# Substitutions in a minibinder against an acyltransferase domain-containing protein

The target was an acyltransferase domain-containing protein from Burkholderiales, possibly a single domain of it.

Target sequence: MAPLRGQRGRAMRREPAHPLDAHRGSARRAFRARTGDGLRRTAEIGVTKRKIAFMFAGQGSQYYQMGRELYESNPTFRMNMEHMDRLVQAQLGTSVIAVLYGPNGKAEPFTDIRFTHPAIFMVEFALARTLIALGVEPDCTLGASLGTFAALTVAHCCPMEEALAAVVRQALAIERHGPPGGMIAVLAKPALYEASPYLQARSVIGGRNFASHFVLSAPHEHLADIEGFLFQAEVPFLRIPAPYPFHGPWIDPLRAALLEASAGTRPRLSGIPVYCCAQGGALEAIPDDYLWQVARKEVAFSRVIAAMEASCPVDYVDCSPSGTLSTFLKYLLPKQADSRAFSAMVPFGRATEWLASVVEQLQPNGRGEQNMRGEIT

Starting minibinder: KERELDPKTIFIIKVLFRKNNRLQGNPYIVFIKLIDIIFDLEDKGVSPDEMEEEAEKRLDEKFDEFLKE

Backbone model:
Amino acid sequence: MAPLRGQRGRAMRREPAHPLDAHRGSARRAFRARTGDGLRRTAEIGVTKRKIAFMFAGQGSQYYQMGRELYESNPTFRMNMEHMDRLVQAQLGTSVIAVLYGPNGKAEPFTDIRFTHPAIFMVEFALARTLIALGVEPDCTLGASLGTFAALTVAHCCPMEEALAAVVRQALAIERHGPPGGMIAVLAKPALYEASPYLQARSVIGGRNFASHFVLSAPHEHLADIEGFLFQAEVPFLRIPAPYPFHGPWIDPLRAALLEASAGTRPRLSGIPVYCCAQGGALEAIPDDYLWQVARKEVAFSRVIAAMEASCPVDYVDCSPSGTLSTFLKYLLPKQADSRAFSAMVPFGRATEWLASVVEQLQPNGRGEQNMRGEIT
Amino acid sequence: KERELDPKTIFIIKVLFRKNNRLQGNPYIVFIKLIDIIFDLEDKGVSPDEMEEEAEKRLDEKFDEFLKE
């Protein structure tokens, strides 16, 4: 069990093309024997203590074969994946591992929510457990959309078995009853939406990722019109590979079904804070309909990061399969920020080597010095 | 202060994204990776005039790695 107040070295690092540039990063600590706060003594050396935050993303960052190298080479990752797969197979009738690590290569679209929903949770949770086994423990977690289930679980707010069962039940409810629609990633300032009655009539902002990036949610009948508008405005955009209008009013027909899907899952606050993009900050209370709110409310990623940065420097560790949140975070952090962004998994080879480099840069004694490469925080 | 994508960089992203057919099944991953590559190139001081060529080169290298696994 992770200590509620204590942290052990969690607290200390770019481009996937160069592991040392992306993972990284060199300090001392003194230990005091009284009251078990010896790890806090190293903060006395004039270095601002930073927290380690594990971040968990939702739909969009998944691909076939995600985590395959770690599954083959890391016993902790494999054991967690296999344990969760047994639970899913009992519930779904099909092995998620068999689908995920089957014959479909990384270039094939991975969009069937019955499998993407649990696969994202499984990979993110297994990766978090692997980081913890390697000595990197979170002081807090951050969940975006579906990633909220992993964030709650890693923070001990919900047993993994209950969270995974709810993820599977939600996926089935959405597949069966989900109104058709979609989410469109837009590379522009939200002022574009605010100045466009055409977009306002057809969509809502479902997510805010950084200053030049937001997400629209819309029913199916409006998607082509929205895309045509963005094309004519010469704005880069694309559809997120989940054909449902999450984070907007058009998902409202699922409310009863999603409440039923999560009825057996009652998250409770724990000693590890959880930051939630649906609430726009730290969870201070968990209402009865919270897991519905996660699917329904705007994903306010930029707002949550702003709240965390107002408190203390943070080493953010993106546990998503493709580094989605860490990419957004790079744009949110000012150039002079003490905080750092790490991606624990990238879609390219060398996953084991990549992860080891991230762990090295997060070593407890490395908090006071940035690596000499492009890891500026 | 947050970093922003300037309009010239946004145009480069649009052109490169439209030209890259290699990961049509995973367009969101391509989109995110391109944004990440551009961040790294800007951080290293690559000029706006050279950005498209450098970003395309890096994107091609990453696609080769991605597709071979």
């Amino acid at each position: 069990m992770a200590p509620l107040r204590g942290q052990r070295g969690r607290a200390m690092r770019r481009e996937p093309a160069h592991p040392l540039d992306a993972h990284r990063g060199s300090a001392r600590r003194a230990f005091r024997a009284r009251t078990g706060d010896g790890l806090r003594r190293t903060a006395e050396i004039g270095v601002t203590k930073r927290k380690i935050a594990f971040m968990f993303a939702g739909q969009g960052s998944q691909y076939y074969q995600m985590g395959r190298e770690l599954y083959e080479s890391n016993p902790t990752f494999r054991m967690n994946m296999e344990h969760m797969d047994r639970l899913v197979q009992a519930q779904l009738g099909t092995s998620v591992i068999a689908v995920l690590y089957g014959p479909n290569g990384k270039a094939e679209p991975f969009t069937d929510i019955r499998f993407t929903h649990p696969a994202i949770f499984m990979v993110e949770f297994a990766l978090a457990r692997t980081l913890i086994a390697l000595g990197v423990e979170p002081d807090c977690t951050l969940g975006a959309s579906l990633g909220t289930f992993a964030a709650l679980t890693v923070a001990h707010c919900c047993p993994m078995e209950e969270a995974l069962a709810a993820v599977v039940r939600q996926a089935l409810a959405i597949e069966r009853h989900g109104p058709p629609g979609g989410m469109i990633a837009v590379l522009a300032k939200p002022a574009l939406y605010e100045a466009s009655p055409y977009l306002q009539a057809r969509s809502v902002i479902g997510g805010r990722n950084f200053a030049s990036h937001f997400v629209l949610s819309a029913p199916h009948e409006h998607l082509a019109d929205i895309e045509g508008f963005l094309f004519q405005a010469e704005v880069p955009f694309l559809r997120i590979p989940a054909p449902y209008p999450f984070h907007g009013p058009w998902i409202d027909p699922l409310r009863a079904a999603l409440l039923e899907a999560s009825a057996g899952t009652r998250p409770r606050l724990s000693g590890i804070p959880v930051y939630c993009c649906a609430q726009g900050g730290a969870l201070e209370a968990i209402p009865d309909d919270y897991l519905w709110q996660v699917a329904r409310k705007e994903v306010a990623f930029s707002r949550v990061i702003a709240a965390m940065e107002a408190s203390c420097p943070v080493d953010y560790v993106d546990c998503s399969p493709s580094g989605t949140l860490s990419t957004f975070l790079k744009y949110l952090l000012p150039k002079q920020a003490d905080s750092r962004a790490f991606s624990a998994m990238v879609p390219f080879g060398r996953a084991t080597e990549w992860l080891a480099s991230v762990v090295e840069q997060l070593q407890p004694n490395g908090r006071g010095e940035q690596n000499m490469r492009g890891e500026i925080t | 202060k947050e970093r922003e994508l300037d309009p010239k960089t946004i145009f480069i992203i649009k052109v490169l994204f439209r030209k890259n057919n290699r990961l049509q099944g995973n367009p969101y991953i391509v989109f995110i990776k391109l944004i990440d590559i551009i961040f790294d190139l800007e951080d290293k001081g690559v000029s706006p005039d050279e950005m498209e060529e450098e970003a395309e080169k890096r994107l091609d290298e990453k696609f080769d790695e991605f597709l071979k696994e």

All structures and changes in binding described here were predicted by computation, and none was measured.

## 1. E2M

Binder E2, in the N-terminal loop, hydrogen-bonded to the backbone of target A211 and touched target L332. E2M was predicted to be tolerated, and the starting design remained the running best. Methionine kept only the L332 contact, suggesting that the hydrogen bond contributed little.

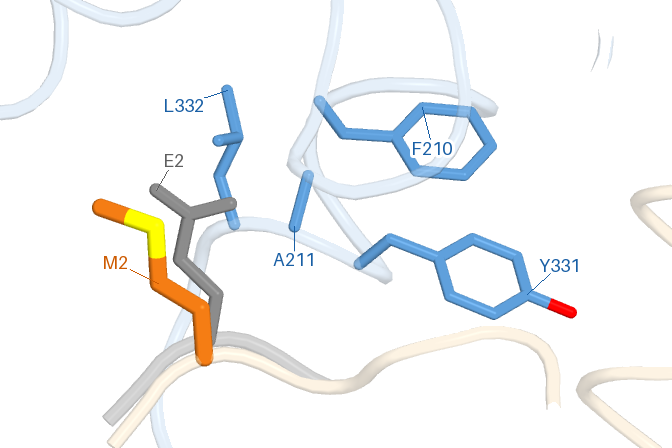
E2M, with the old side chain in gray, the new one in orange and target F210, A211, Y331 and L332 in blue. Each close-up shows one of several predicted models, with close polar atoms joined by dashes; the text counts only contacts that most of the models share.

## 2. I29L and F31M

In binder helix 2, I29 lay against target Y63, and F31 against target L187, P236 and L238. Together, I29L and F31M were predicted to be advantageous, and this mutant became the running best. L29 reached target S322 as well as Y63, while M31 kept L187 and L238. The reshaped hydrophobic side chains may have fitted better, though neither was tested alone.

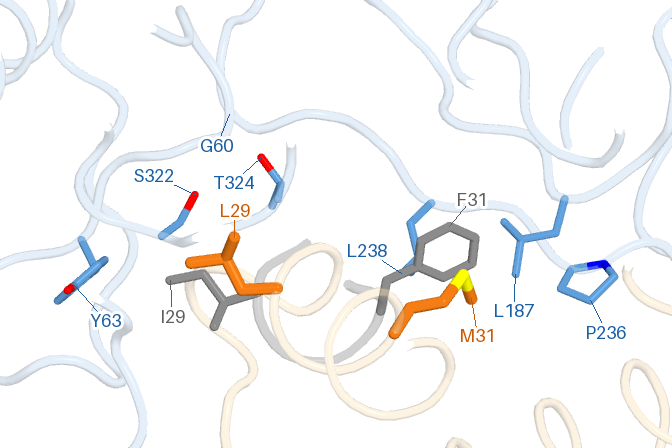
I29L and F31M with target Y63, L187, P236, L238 and S322.

## 3. Y28N

Y28, also in binder helix 2, touched target A185 and hydrogen-bonded to target H213. The prediction for Y28N was advantageous, so it was carried forward. Asparagine gave up those partners for target L238, and binder I35 gained contact with target F210. A smaller residue may have let the helix settle more closely.

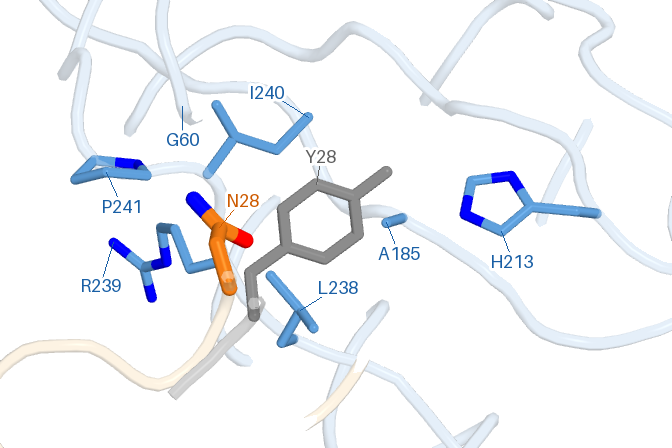
Y28N with target G60, A185, H213 and L238.

## 4. P27K

Binder P27, early in helix 2, only grazed target L238. P27K came out as tolerated in the prediction and was not kept. Although the binder shifted, lysine stayed just as peripheral, which probably explained the indifference.

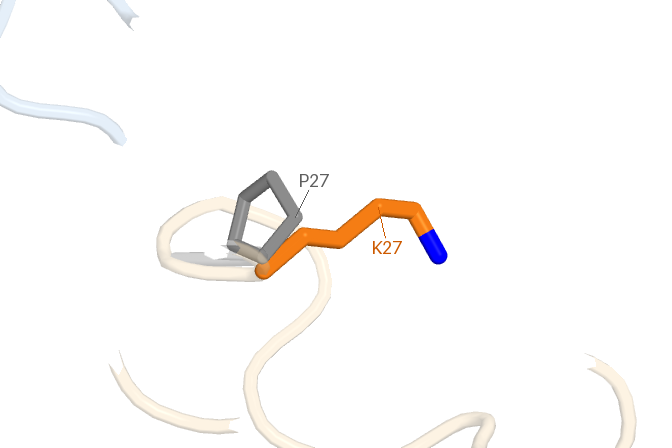
P27K, with no target residue near enough to be drawn.

## 5. E2F, R18F, I35N and D36A

Binder E2 touched target A211 and L332, and binder R18 touched target F231. In binder helix 2, I35 sat among target L187, F210, T327 and Y331, while D36 formed a salt bridge with target K330. The four substitutions were predicted to be severely damaging and were discarded.

The mutant could not be placed reliably, so its contacts were unknown. Putting polar asparagine into a largely hydrophobic patch and removing the salt bridge were plausible causes, but neither was isolated.

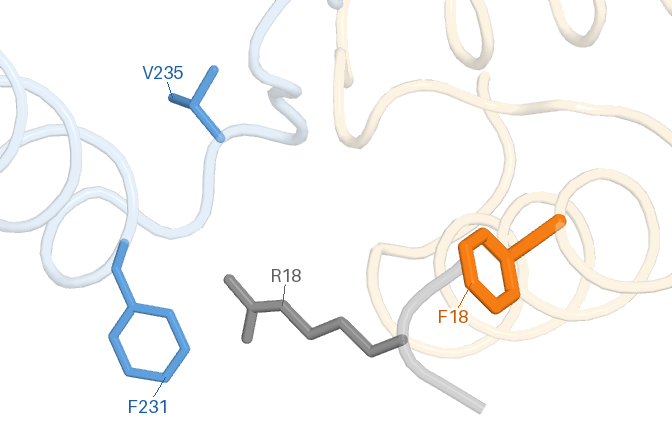
R18F, laid onto the earlier design's pose, with target F231 and V235.

## 6. R3V and E4Y

Binder R3 rested on target Y331, their backbones hydrogen-bonded, and binder E4 formed a salt bridge with target K189. Combining R3V and E4Y was predicted to be very damaging, leaving the running best unchanged. The binder moved, both new residues merely brushed K189, and binder L5 left target L187. The original pair probably helped hold the N-terminal loop in place.

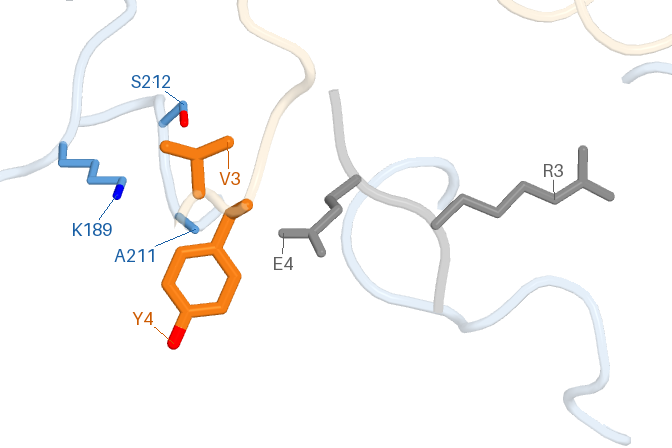
R3V and E4Y with target K189, A211 and S212, the old binder laid onto the new pose.

## 7. I10F, L29M, K33L and D43Y

Binder I10, L29 and K33 touched target P236, Y63 and F348, respectively, while binder D43 scarcely reached target K335. This mutant was predicted to be strongly damaging and was dropped.

M29 added target P347, L33 kept F348, and Y43 settled against K335. In binder helix 1, however, F10 and K14 lost P236, and F17 lost target L238. The bulky phenylalanine at position 10 may have dislodged that helix, although the other substitutions could have contributed.

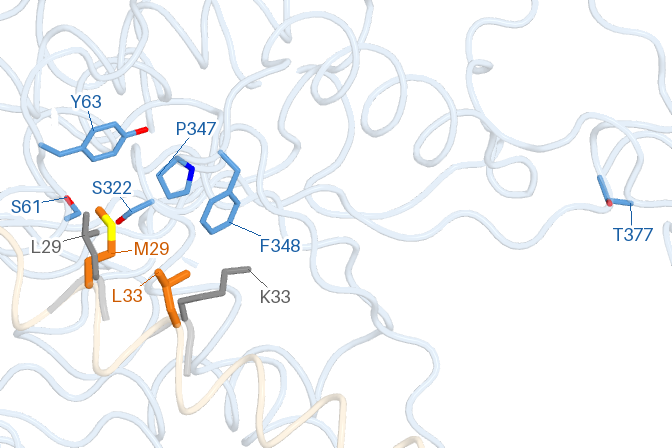
L29M and K33L with target Y63, S322, P347 and F348.

## 8. N26Q, K33L, E42V and E69Q

Binder loop residue N26 hydrogen-bonded to the backbone of target K106, whose side chain formed a salt bridge with binder E69. Binder K33 lay on target F348, and binder E42 skimmed target Y331. The set was predicted to be advantageous and became the running best.

Q26 bonded to the backbones of target K106 and E108 and touched target A107. L33 retained F348, V42 had no stable contact, and Q69 lost the salt bridge. Glutamine's longer reach may have helped, as may leucine's suitability for an aromatic neighbor, but the credit could not be divided.

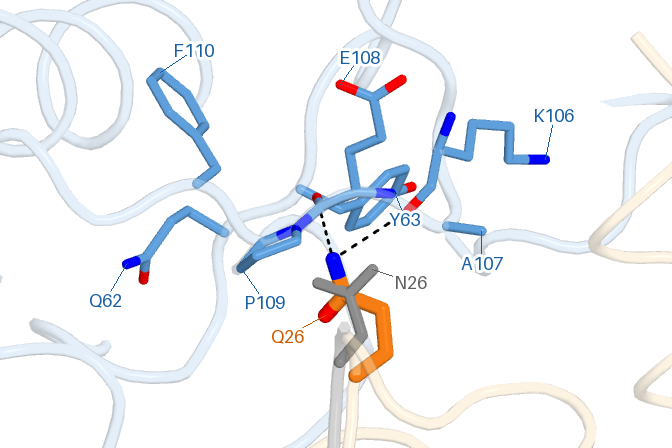
N26Q with target K106, A107, E108 and P109.

## 9. K1Q, E2R, I13G and R18P

Binder K1 hardly met target P334, and binder E2 touched target A211 and L332. In binder helix 1, I13 and R18 leaned on target L187 and F231, respectively. The predicted effect was highly damaging, and the mutant was set aside.

In a shifted pose, R2 formed a salt bridge with target E234, G13 only grazed target P236, and Q1 and P18 had no lasting contacts. Glycine and proline both tend to destabilize helices, so helix 1 may have suffered beyond its lost packing.

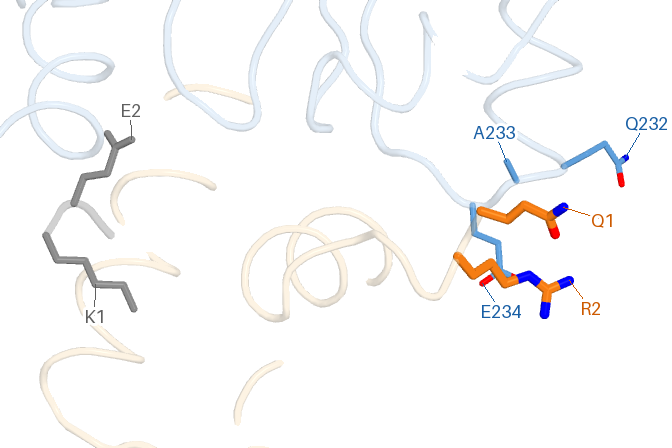
K1Q and E2R with target Q232, A233 and E234, the old binder laid onto the new pose.

## 10. Q26Y and E65I

Binder Q26 bonded to the backbones of target K106 and E108, while E65 in binder helix 3 touched target F348. Q26Y with E65I was predicted to be severely damaging and was not adopted.

Y26 kept those bonds, added one to target A107 and reached target P109, and I65 stayed on F348. These richer local contacts did not explain the result. Accommodating the ring may have been costly elsewhere, since the binder shifted and its L5 lost a hydrogen bond to target S212.

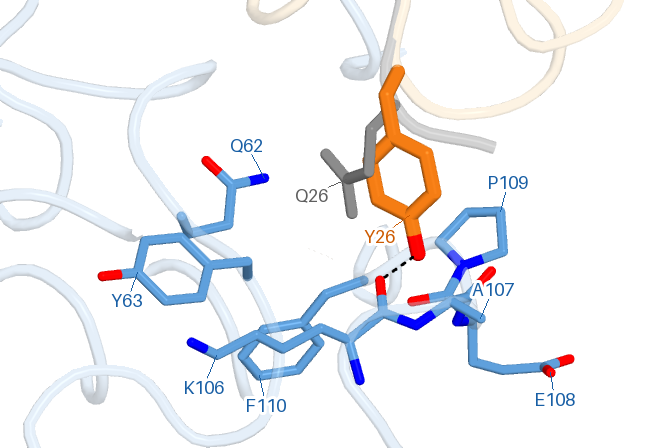
Q26Y with target K106, A107, E108 and P109.

## 11. R3W

Binder R3 lay against target Y331 and K335 and shared a backbone hydrogen bond with Y331. On its own, R3W was predicted to be very damaging, so arginine stayed. Tryptophan moved to target A191 and L192, binder E4 lost its salt bridge, and binder L5 left target F210 and S212. As in the mutant containing R3V, replacing arginine appeared to unseat the loop.

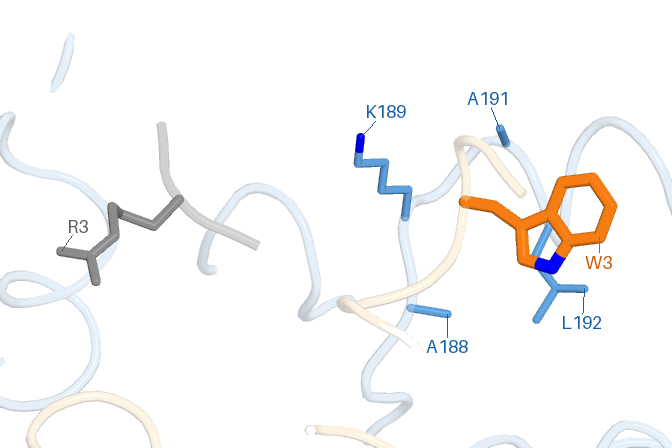
R3W with target K189, A191 and L192, the old binder laid onto the new pose.

## 12. K14S

K14, in binder helix 1, formed a salt bridge with target E234 and touched target P236. K14S was predicted to be tolerated, without displacing the running best. Serine kept only P236, so the salt bridge seemed dispensable, as ion pairs exposed to water often are.

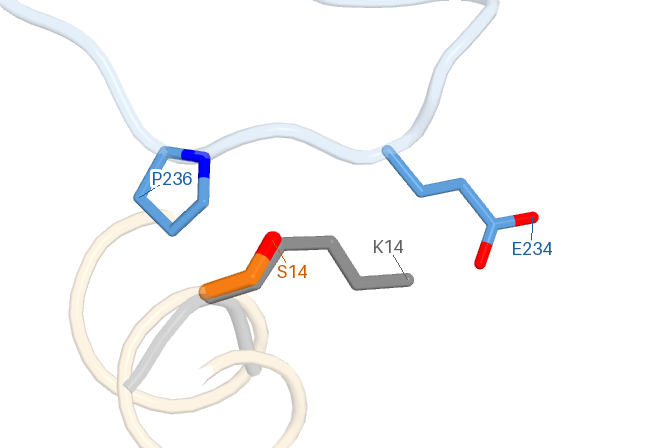
K14S with target E234 and P236.

## 13. E65R

Binder E65 rested against target F348. Reversing its charge with E65R was predicted to be neutral, and glutamate was retained. Arginine also touched F348, suggesting that this contact depended little on charge.

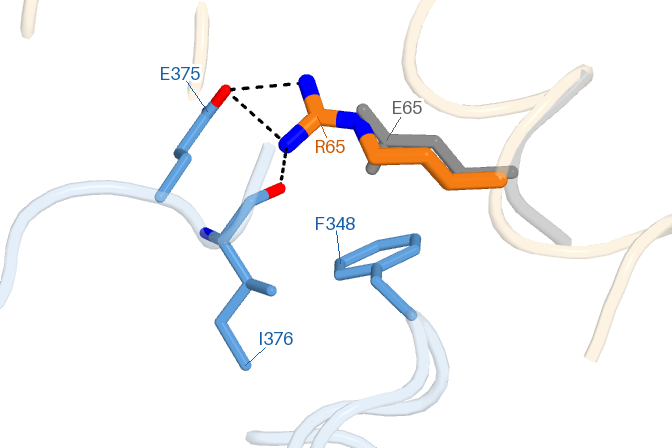
E65R with target F348, E375 and I376.

## 14. I10M, G25E, F39Y and E65Q

Binder I10 touched target P236, and binder G25 lightly brushed target A107 to P109. Binder F39 lay on target K330 and Y331, and binder E65 on target F348. The combination was predicted to be strongly damaging and was rejected.

M10 added target L187, E25 touched A107, and Y39 and Q65 kept their predecessors' partners. However, binder I13 lost L187, and binder L5 lost target F210 and S212. Methionine may have crowded these neighbors, or the loop may have needed glycine's flexibility.

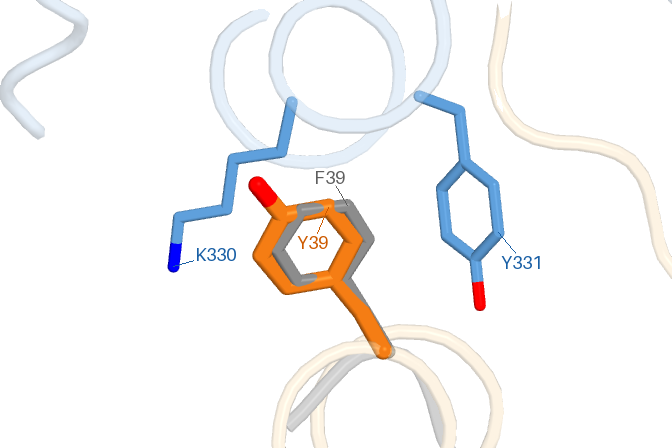
F39Y with target K330 and Y331.

## What the predictions favored

The overall best was mutant 8, carrying N26Q, Y28N, I29L, F31M, K33L, E42V and E69Q. It was predicted to bind far better than the start, with a confidently modelled interface.

Final sequence: KERELDPKTIFIIKVLFRKNNRLQGQPNLVMILLIDIIFDLVDKGVSPDEMEEEAEKRLDEKFDEFLKQ

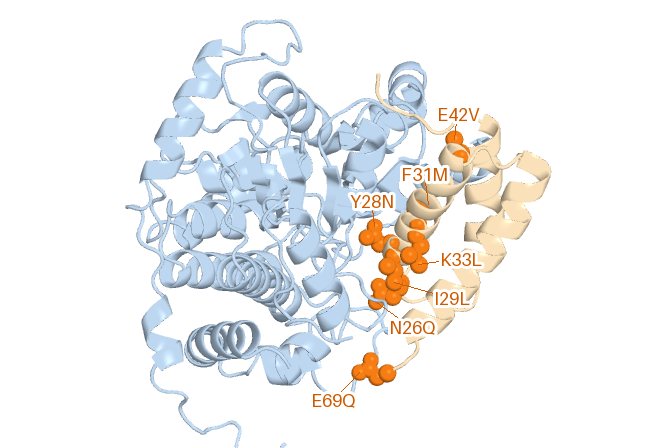
The final complex, with the target in pale blue, the binder in pale orange and side chains that differ from the start as orange spheres.

The predictions favored a hydrophobic face, with binder L5, I13, F17, M31, I32, I35 and F39 covering target L187, F210, L238, F328 and Y331, and binder L33 and F66 against target F348. Amides at binder positions 26 and 28 suited the target's loop backbones, at K106 and E108 and, in the final model, G60. Binder R3 appeared to anchor the N-terminal loop on target Y331, while binder E4 and D36 paired with target K189 and K330. Binder positions 2, 14, 27 and 65 each tolerated a substitution.

The predictions disfavored replacing binder R3. Less certainly, because these substitutions came in groups, they also disfavored a polar residue at binder position 35, aromatic bulk at 10 or 26, and helix breakers in helix 1. New local contacts did not rescue mutants that loosened binder L5 from the target.